User: A phenylalanine sits on an exposed strand of my target, peptide deformylase from Wigglesworthia glossinidia brevipalpis. How does this 86-residue minibinder meet the site around it?

Target: MSVLSILNYPNKKLRKIASNISLIDSEIKSLIKNMLETMYFNEGIGLAATQVDVHKRIIVIDISKNKNKPLILINPVFINKCGAQTFEEGCLSIPKKTAFVNRSKKVKIKAINCLGEEFLLKSKGLLATCIQHEMDHLIGKLFIDYIKPLKN

Starting binder: MKIKKNVKLNDYISVYIVEKLENGEYLQFLKFKTEKNAEEFLKYLKKKYSDVKYGLEGTTDGAIVSIKSKISHEDIRKLLDELFNQ

Predicted structure:
Amino acid sequence: MSVLSILNYPNKKLRKIASNISLIDSEIKSLIKNMLETMYFNEGIGLAATQVDVHKRIIVIDISKNKNKPLILINPVFINKCGAQTFEEGCLSIPKKTAFVNRSKKVKIKAINCLGEEFLLKSKGLLATCIQHEMDHLIGKLFIDYIKPLKN
Amino acid sequence: MKIKKNVKLNDYISVYIVEKLENGEYLQFLKFKTEKNAEEFLKYLKKKYSDVKYGLEGTTDGAIVSIKSKISHEDIRKLLDELFNQ
């Protein structure tokens, strides 16, 4: 429906901890749609609800070339992480900075889709990096924290 | 997240952050796993480039080098490779 405003560093709202969703209602589905539009408008491949001032555990991702394979993660949790890799990362909430962060090469997560169905996802490469990046947002963590964490 | 490509980062650095400033300079932060390696890098950087503004800060798990200059992150990565990587 509409492009949402993205919170920019150093806005303190980026540090809030996101809560699990107990009900996937029409408001949540509308939010997910708007998050996808916001992500695509800003030429991003991932966006967390924290970045649009909604403190619920929702992530949208689309790493496809044609921007037509959205991945929705509700209440995501890590099951397993292994290996190491580095990508040059940008963040829609930190438009002036680029980071090269050592992250896990492979991640396995559990999440819920828009239909309320629980699923497991194994990922590697770009997708694994994107999941880790977006999941950091849900706990108020930004990639700049890996240099010099200011709190916890 | 915005898309960027897979890169090789020197094994002695855990995090590297780059900000491009309006005046064409870069503000760059490199977290080295040891203070010794950070000091070696700064010595090499000063040998290769004059008039570079830098800082060094020890941390509990390494050291942070900060650099404000027109040197690109590509050129800094070349220096890292020259010094630490064969």

Reply: Every structure and binding outcome here is computed, not measured. The binder's first strand pairs with the target's backbone and sets Met1 among target Ile45, Cys130 and His133. Its second strand pairs with target Thr98 and that phenylalanine, Phe100, while several side chains gather around Ile147 on a target helix. This is our first baseline, meaning the best design so far, and all substitutions are in the binder.

User: Is binding preserved, improved or reduced following Asn6Gln and Tyr16Val?

Reply: Predicted binding improves, and this becomes the baseline. Loop residue 6 still rests against target Phe87, and residue 16 keeps its packing and backbone hydrogen bonding with target Phe100. Binder Lys31 gains a hydrogen bond to the backbone of target Ile147. Valine's preference for strands may help, but this design cannot separate the substitutions.

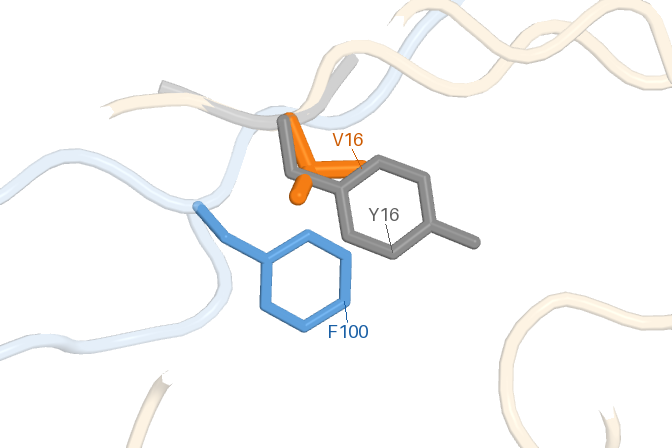
Tyr16Val beside target Phe100, with the old side chain gray, the new one orange and the target blue. Throughout, dashed lines are the polar contacts of just the one model drawn; the discussion ignores those that don't recur across predictions.

User: Is Ile17Glu likely to gain or lose affinity?

Reply: It is predicted to lose a great deal. On the second strand, Ile17 lies against target Lys97, Ala99, Phe143 and Ile147. The variant cannot be placed reliably, plausibly because burying a charge in this largely hydrophobic patch is costly.

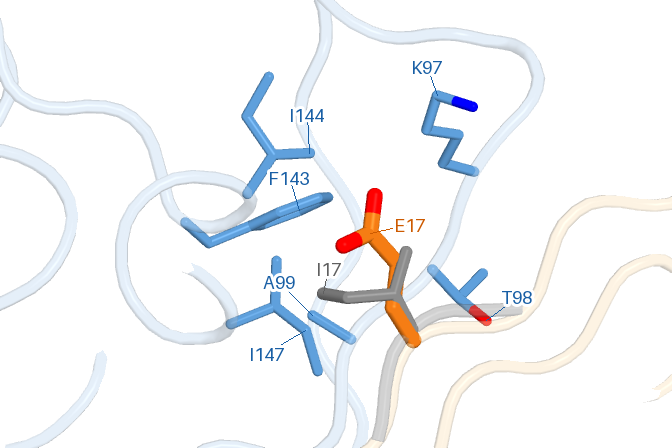
Ile17Glu laid onto the earlier pose, near target Ala99, Phe143 and Ile147.

User: Tell me plainly whether Phe29Ser helps or harms.

Reply: Neither, really, in the prediction, so the baseline stays. Serine on the third strand still touches target Ile147, suggesting the ring is dispensable. Binder Lys20 gains backbone pairing with target Lys96, while binder Lys31 loses its hydrogen bond.

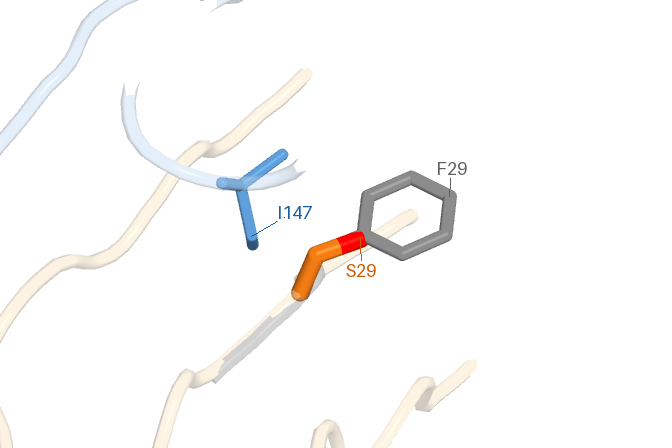
Phe29Ser beside target Ile147.

User: Does Val18Ser bind less well than the baseline?

Reply: Yes, far less well, as modelled. Val18 pairs with the backbone of target Thr98 and leans on target Phe100, whereas the variant has no dependable placement. Serine probably offers too little hydrophobic surface and less support for the strand.

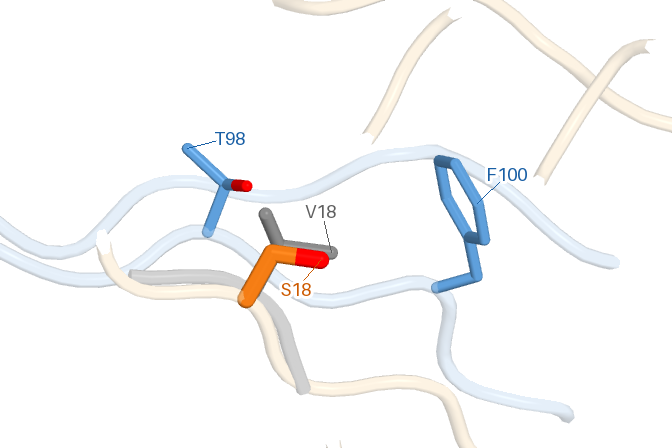
Val18Ser beside target Thr98 and Phe100.

User: What happens to binding with Lys2Phe and Val16Tyr?

Reply: It is predicted to fall. Phe2 keeps lysine's contacts with target Gly90 and Leu92 and adds Cys91, while Tyr16 still pairs with target Phe100. Other contacts shift, with binder Ile17 trading target Phe143 for Ile144 and binder Val7 no longer packing against target Thr86. Neither substitution can be blamed alone.

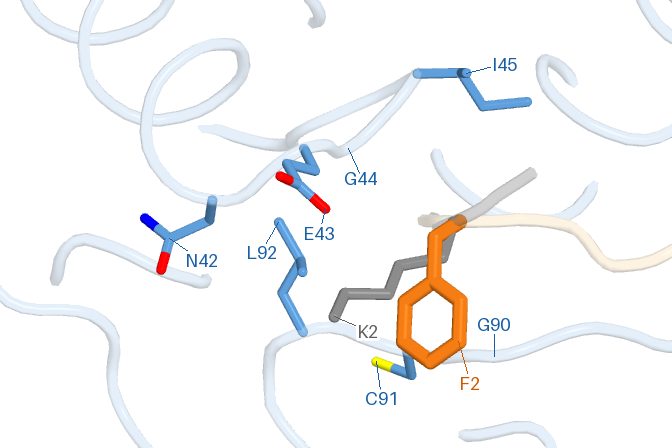
Lys2Phe near target Gly90, Cys91 and Leu92.

User: Would Val15Pro with Val16Tyr gain or lose affinity?

Reply: A large loss is expected. Val15 contacts target Tyr146 and Ile147, and Val16 pairs with target Phe100, but the variant finds no convincing fit. Proline restricts the backbone and lacks an amide hydrogen, so it may distort this strand, though its effect is not isolated.

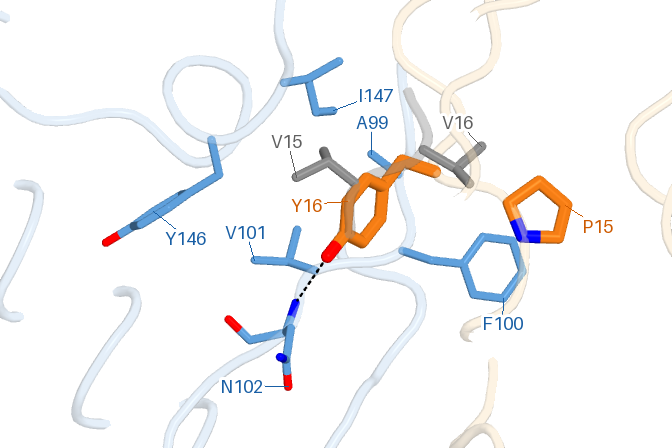
Val15Pro and Val16Tyr near target Phe100, Tyr146 and Ile147.

User: Do Lys2Leu and Glu19Trp help or harm?

Reply: They harm predicted binding greatly. Leu2 retains the contacts with target Gly90 and Leu92. Trp19 still lies against target Lys96 and Lys97, but glutamate's salt bridge to Lys97 is gone. That lost charge pairing is a plausible cause, although Leu2 may contribute.

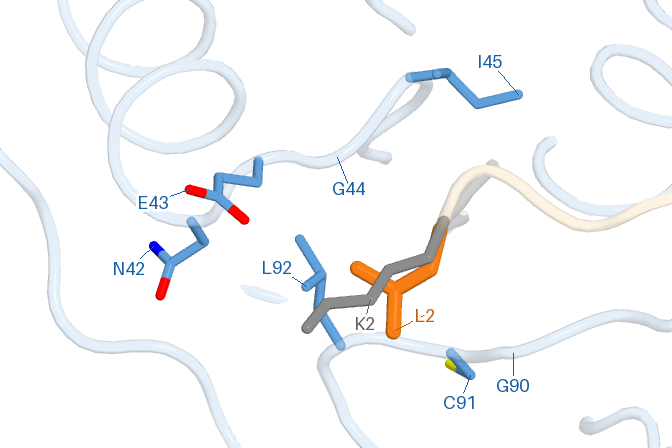
Lys2Leu near target Gly90 and Leu92.

User: Does the design with Ile3Val and Gly58Pro bind less well?

Reply: No, it is predicted to bind better and becomes the baseline. Where Ile3 touches target Ile45, Val3 also reaches target Phe87 and Leu126, perhaps because the smaller side chain seats more closely. Binder Lys2 gains a hydrogen bond to the backbone of target Asn42. Position 58, on the fourth strand, has no lasting target contact either way, but proline could act through the fold.

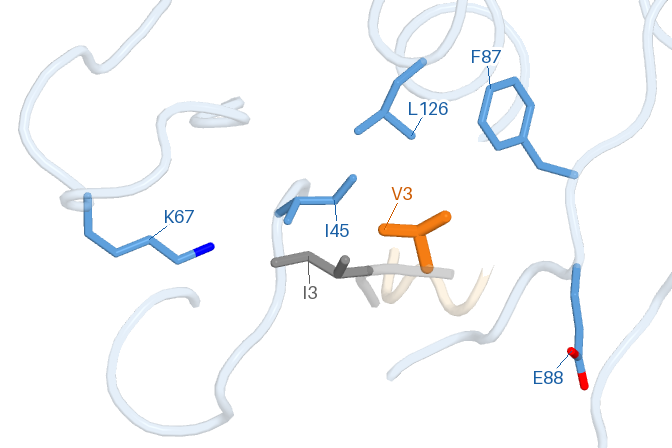
Ile3Val among target Ile45, Phe87 and Leu126.

User: Is binding preserved, improved or reduced by Leu9Met?

Reply: Improved, by prediction, and the baseline takes it on. This loop residue keeps its contacts with target Thr86 and Phe100 and adds Val101. Methionine's longer, flexible chain probably supplies the reach.

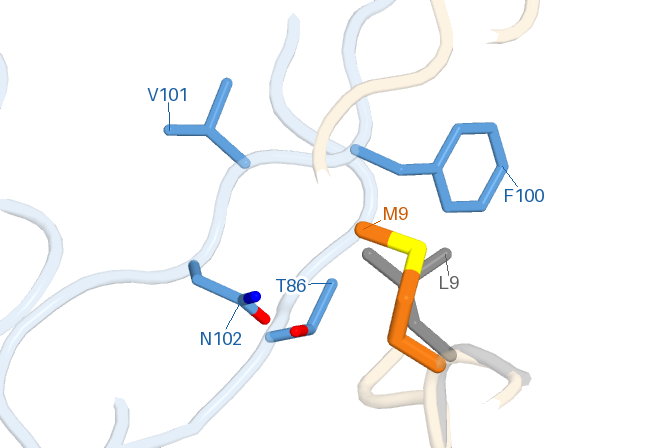
Leu9Met near target Thr86, Phe100 and Val101.

User: Assess whether Lys20Arg with Lys31Leu gains or loses affinity.

Reply: Computed affinity drops sharply. Lys31 rests against target Ile147, whereas leucine only grazes it and neighboring Tyr146. Lys20's faint contact with target Lys96 fades with arginine. Lysine's long stem may cover the helix better, but the two effects are entangled.

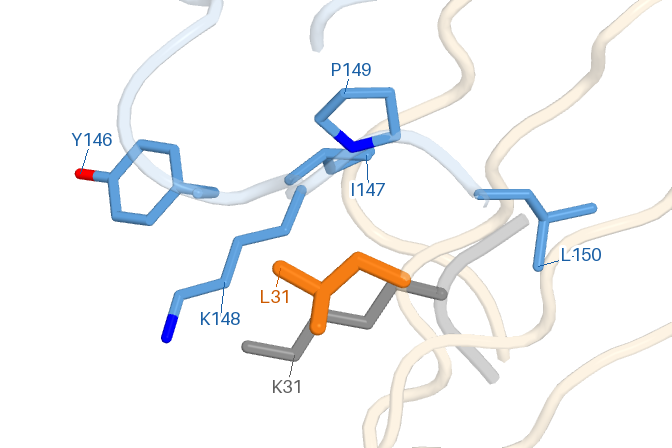
Lys31Leu near target Tyr146 and Ile147.

User: Plainly, do Val15Met and Glu19Pro help or harm?

Reply: They do severe harm in the prediction. Val15 normally meets target Tyr146 and Ile147, and Glu19 forms the salt bridge to target Lys97. No trustworthy complex emerges for the variant. Proline removes the charge and may bend the strand, while methionine's share is unknown.

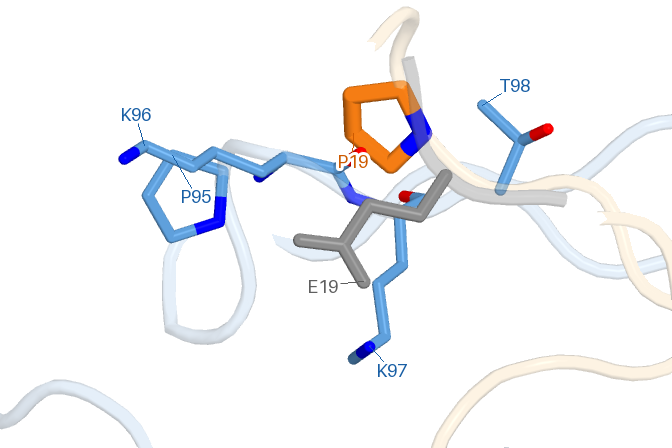
Glu19Pro laid onto the earlier pose, near target Lys96 and Lys97.

User: Is binding weaker with Met1Val and Arg77Tyr?

Reply: Yes, it is modelled as weaker. Val1 keeps the backbone's hydrogen bonds to target Ile45, Gly46 and Glu134, but loses packing with Glu89 and Thr129, suggesting it underfills the pocket. Binder Met9 also loses target Val101. Helix position 77 makes no stable target contact with either residue, though an indirect effect is possible.

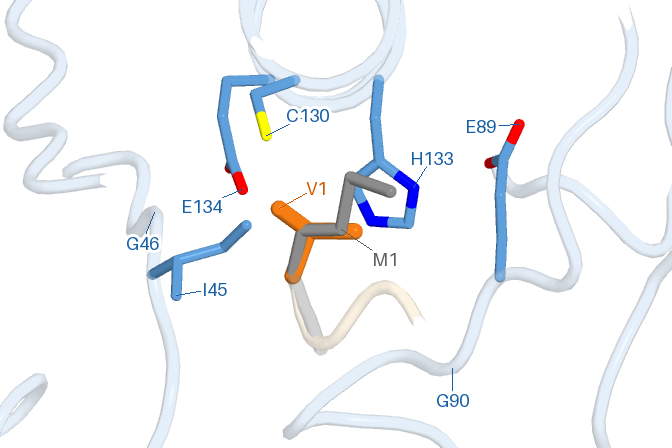
Met1Val among target Ile45, Glu89, Cys130 and His133.

User: How does binding change following Val3Arg and Val16Ile?

Reply: Predicted binding is reduced. Arg3 gains a hydrogen bond to the backbone of target Ile63 but leaves Phe87, while Ile16 keeps valine's contacts. Among other shifts, binder Lys4 loses backbone pairing with target Glu88, and binder Met9 loses target Val101. A long, charged residue in this hydrophobic spot may unsettle the first strand.

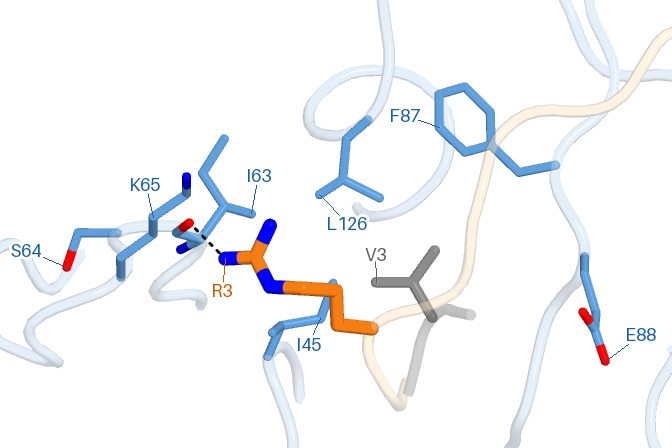
Val3Arg near target Ile45, Ile63, Phe87 and Leu126.

User: Is Gln6Asn likely to gain or lose affinity?

Reply: It is predicted to lose heavily. Both residues touch target Phe87, and the contact that disappears is binder Met9's with target Val101, which hardly explains so large a drop. This lone reversal does show that the predictions favor glutamine in this baseline.

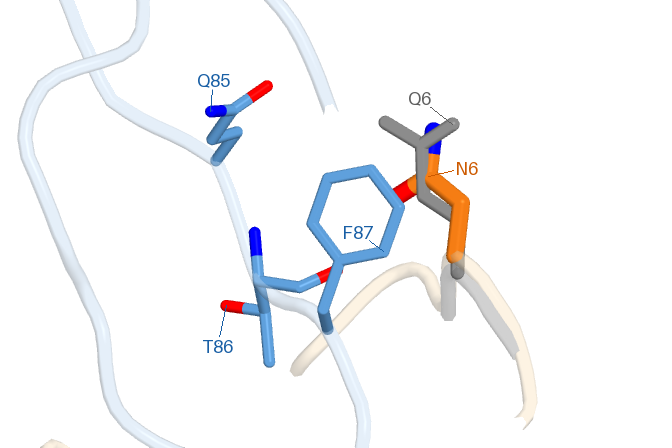
Gln6Asn beside target Gln85, Thr86 and Phe87.

User: Do Thr59Phe and Asp61Val help or harm?

Reply: They harm computed binding. Neither loop position engages the target steadily in the baseline. Phe59 now reaches target Pro149 and binder Lys31 bonds to the backbone of target Tyr146, but binder Met9 loses target Val101. The loop may prefer its polar residues.

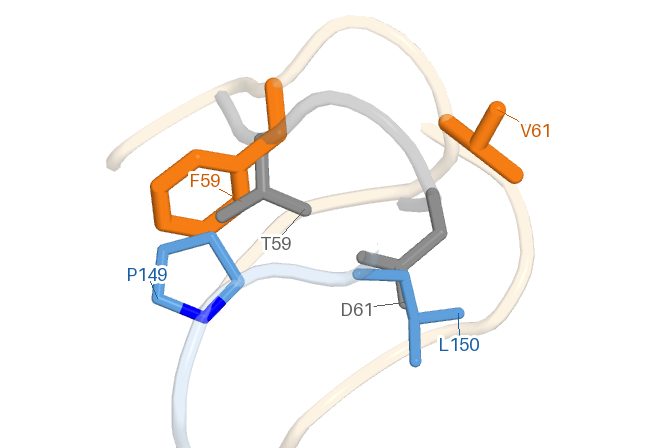
Thr59Phe and Asp61Val near target Pro149 and Leu150.

User: Does Val3Tyr with Asp61Tyr bind less well than the baseline?

Reply: Yes, less well, according to the prediction. Tyr3 keeps valine's partners, target Ile45, Phe87 and Leu126, and position 61 still makes no steady contact. Binder Lys31 gains a bond to the backbone of target Tyr146. The contacts do not explain the decline.

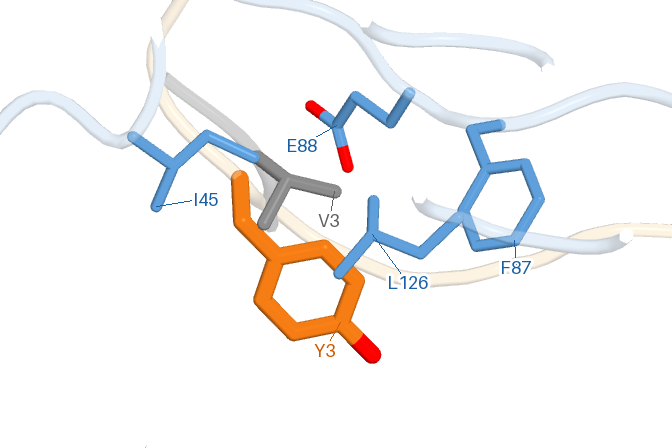
Val3Tyr among target Ile45, Phe87 and Leu126.

User: Is binding preserved, improved or reduced following Ile17Lys and Ile64Glu?

Reply: Greatly reduced, by prediction. Ile17 nestles against target Ala99, Phe143 and Ile147, and binder Ile64, on the fifth strand, also touches target Ile147. The variant's placement is uncertain. As with Ile17Glu, charge probably suits this hydrophobic patch poorly, though either substitution could be responsible.

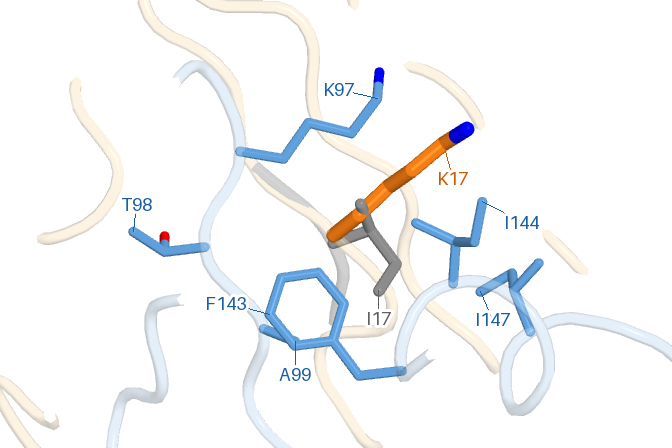
Ile17Lys laid onto the earlier pose, near target Ala99, Phe143 and Ile147.

User: Is Phe29Val with His73Gln likely to gain or lose affinity?

Reply: Likely to lose it, as modelled. Val29 still meets target Ile147, and Gln73, on the second helix, still meets target Phe100, which binder Val18 now touches too. The earlier tolerance of serine at 29 points tentatively to the loss of histidine's ring.

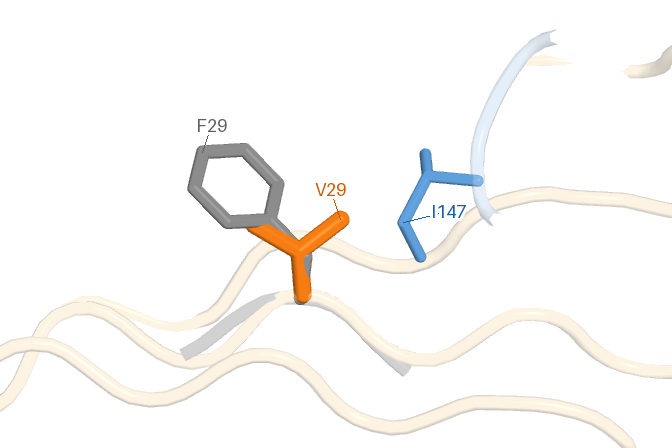
Phe29Val beside target Ile147.

User: Which design is best overall?

Reply: The one carrying Ile3Val, Asn6Gln, Leu9Met, Tyr16Val and Gly58Pro. It is predicted to bind far better than the start, with a confidently modelled interface.

Final binder: MKVKKQVKMNDYISVVIVEKLENGEYLQFLKFKTEKNAEEFLKYLKKKYSDVKYGLEPTTDGAIVSIKSKISHEDIRKLLDELFNQ

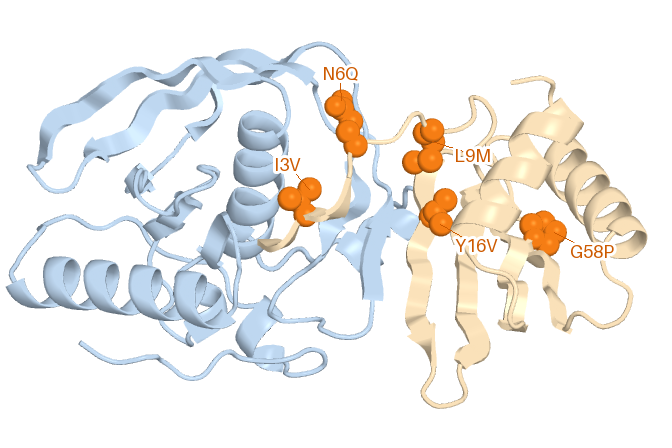
The whole final complex, with the target pale blue, the binder pale orange and the side chains that differ from the start as orange spheres.

User: What does this target want from a binder?

Reply: The predictions favor two strands paired with the target's backbone. Along the first and its following loop, they prefer methionine at 1 in the pocket by target His133, small hydrophobic valine at 3, glutamine at 6 beside target Phe87, and methionine at 9 reaching target Val101. On the second, they favor branched hydrophobic residues from 15 to 18, around target Phe100 and Ile147, then glutamate at 19 facing target Lys97. Binder Lys31 and Ile64 help cover target Ile147.

They argue against charge at 17, serine at 18, proline in the second strand, bulky residues at 3 and hydrophobic replacements for binder Lys2. The preferences at 6, 9, 17 and 18 rest on single substitutions, while the others come from pairs and are less certain.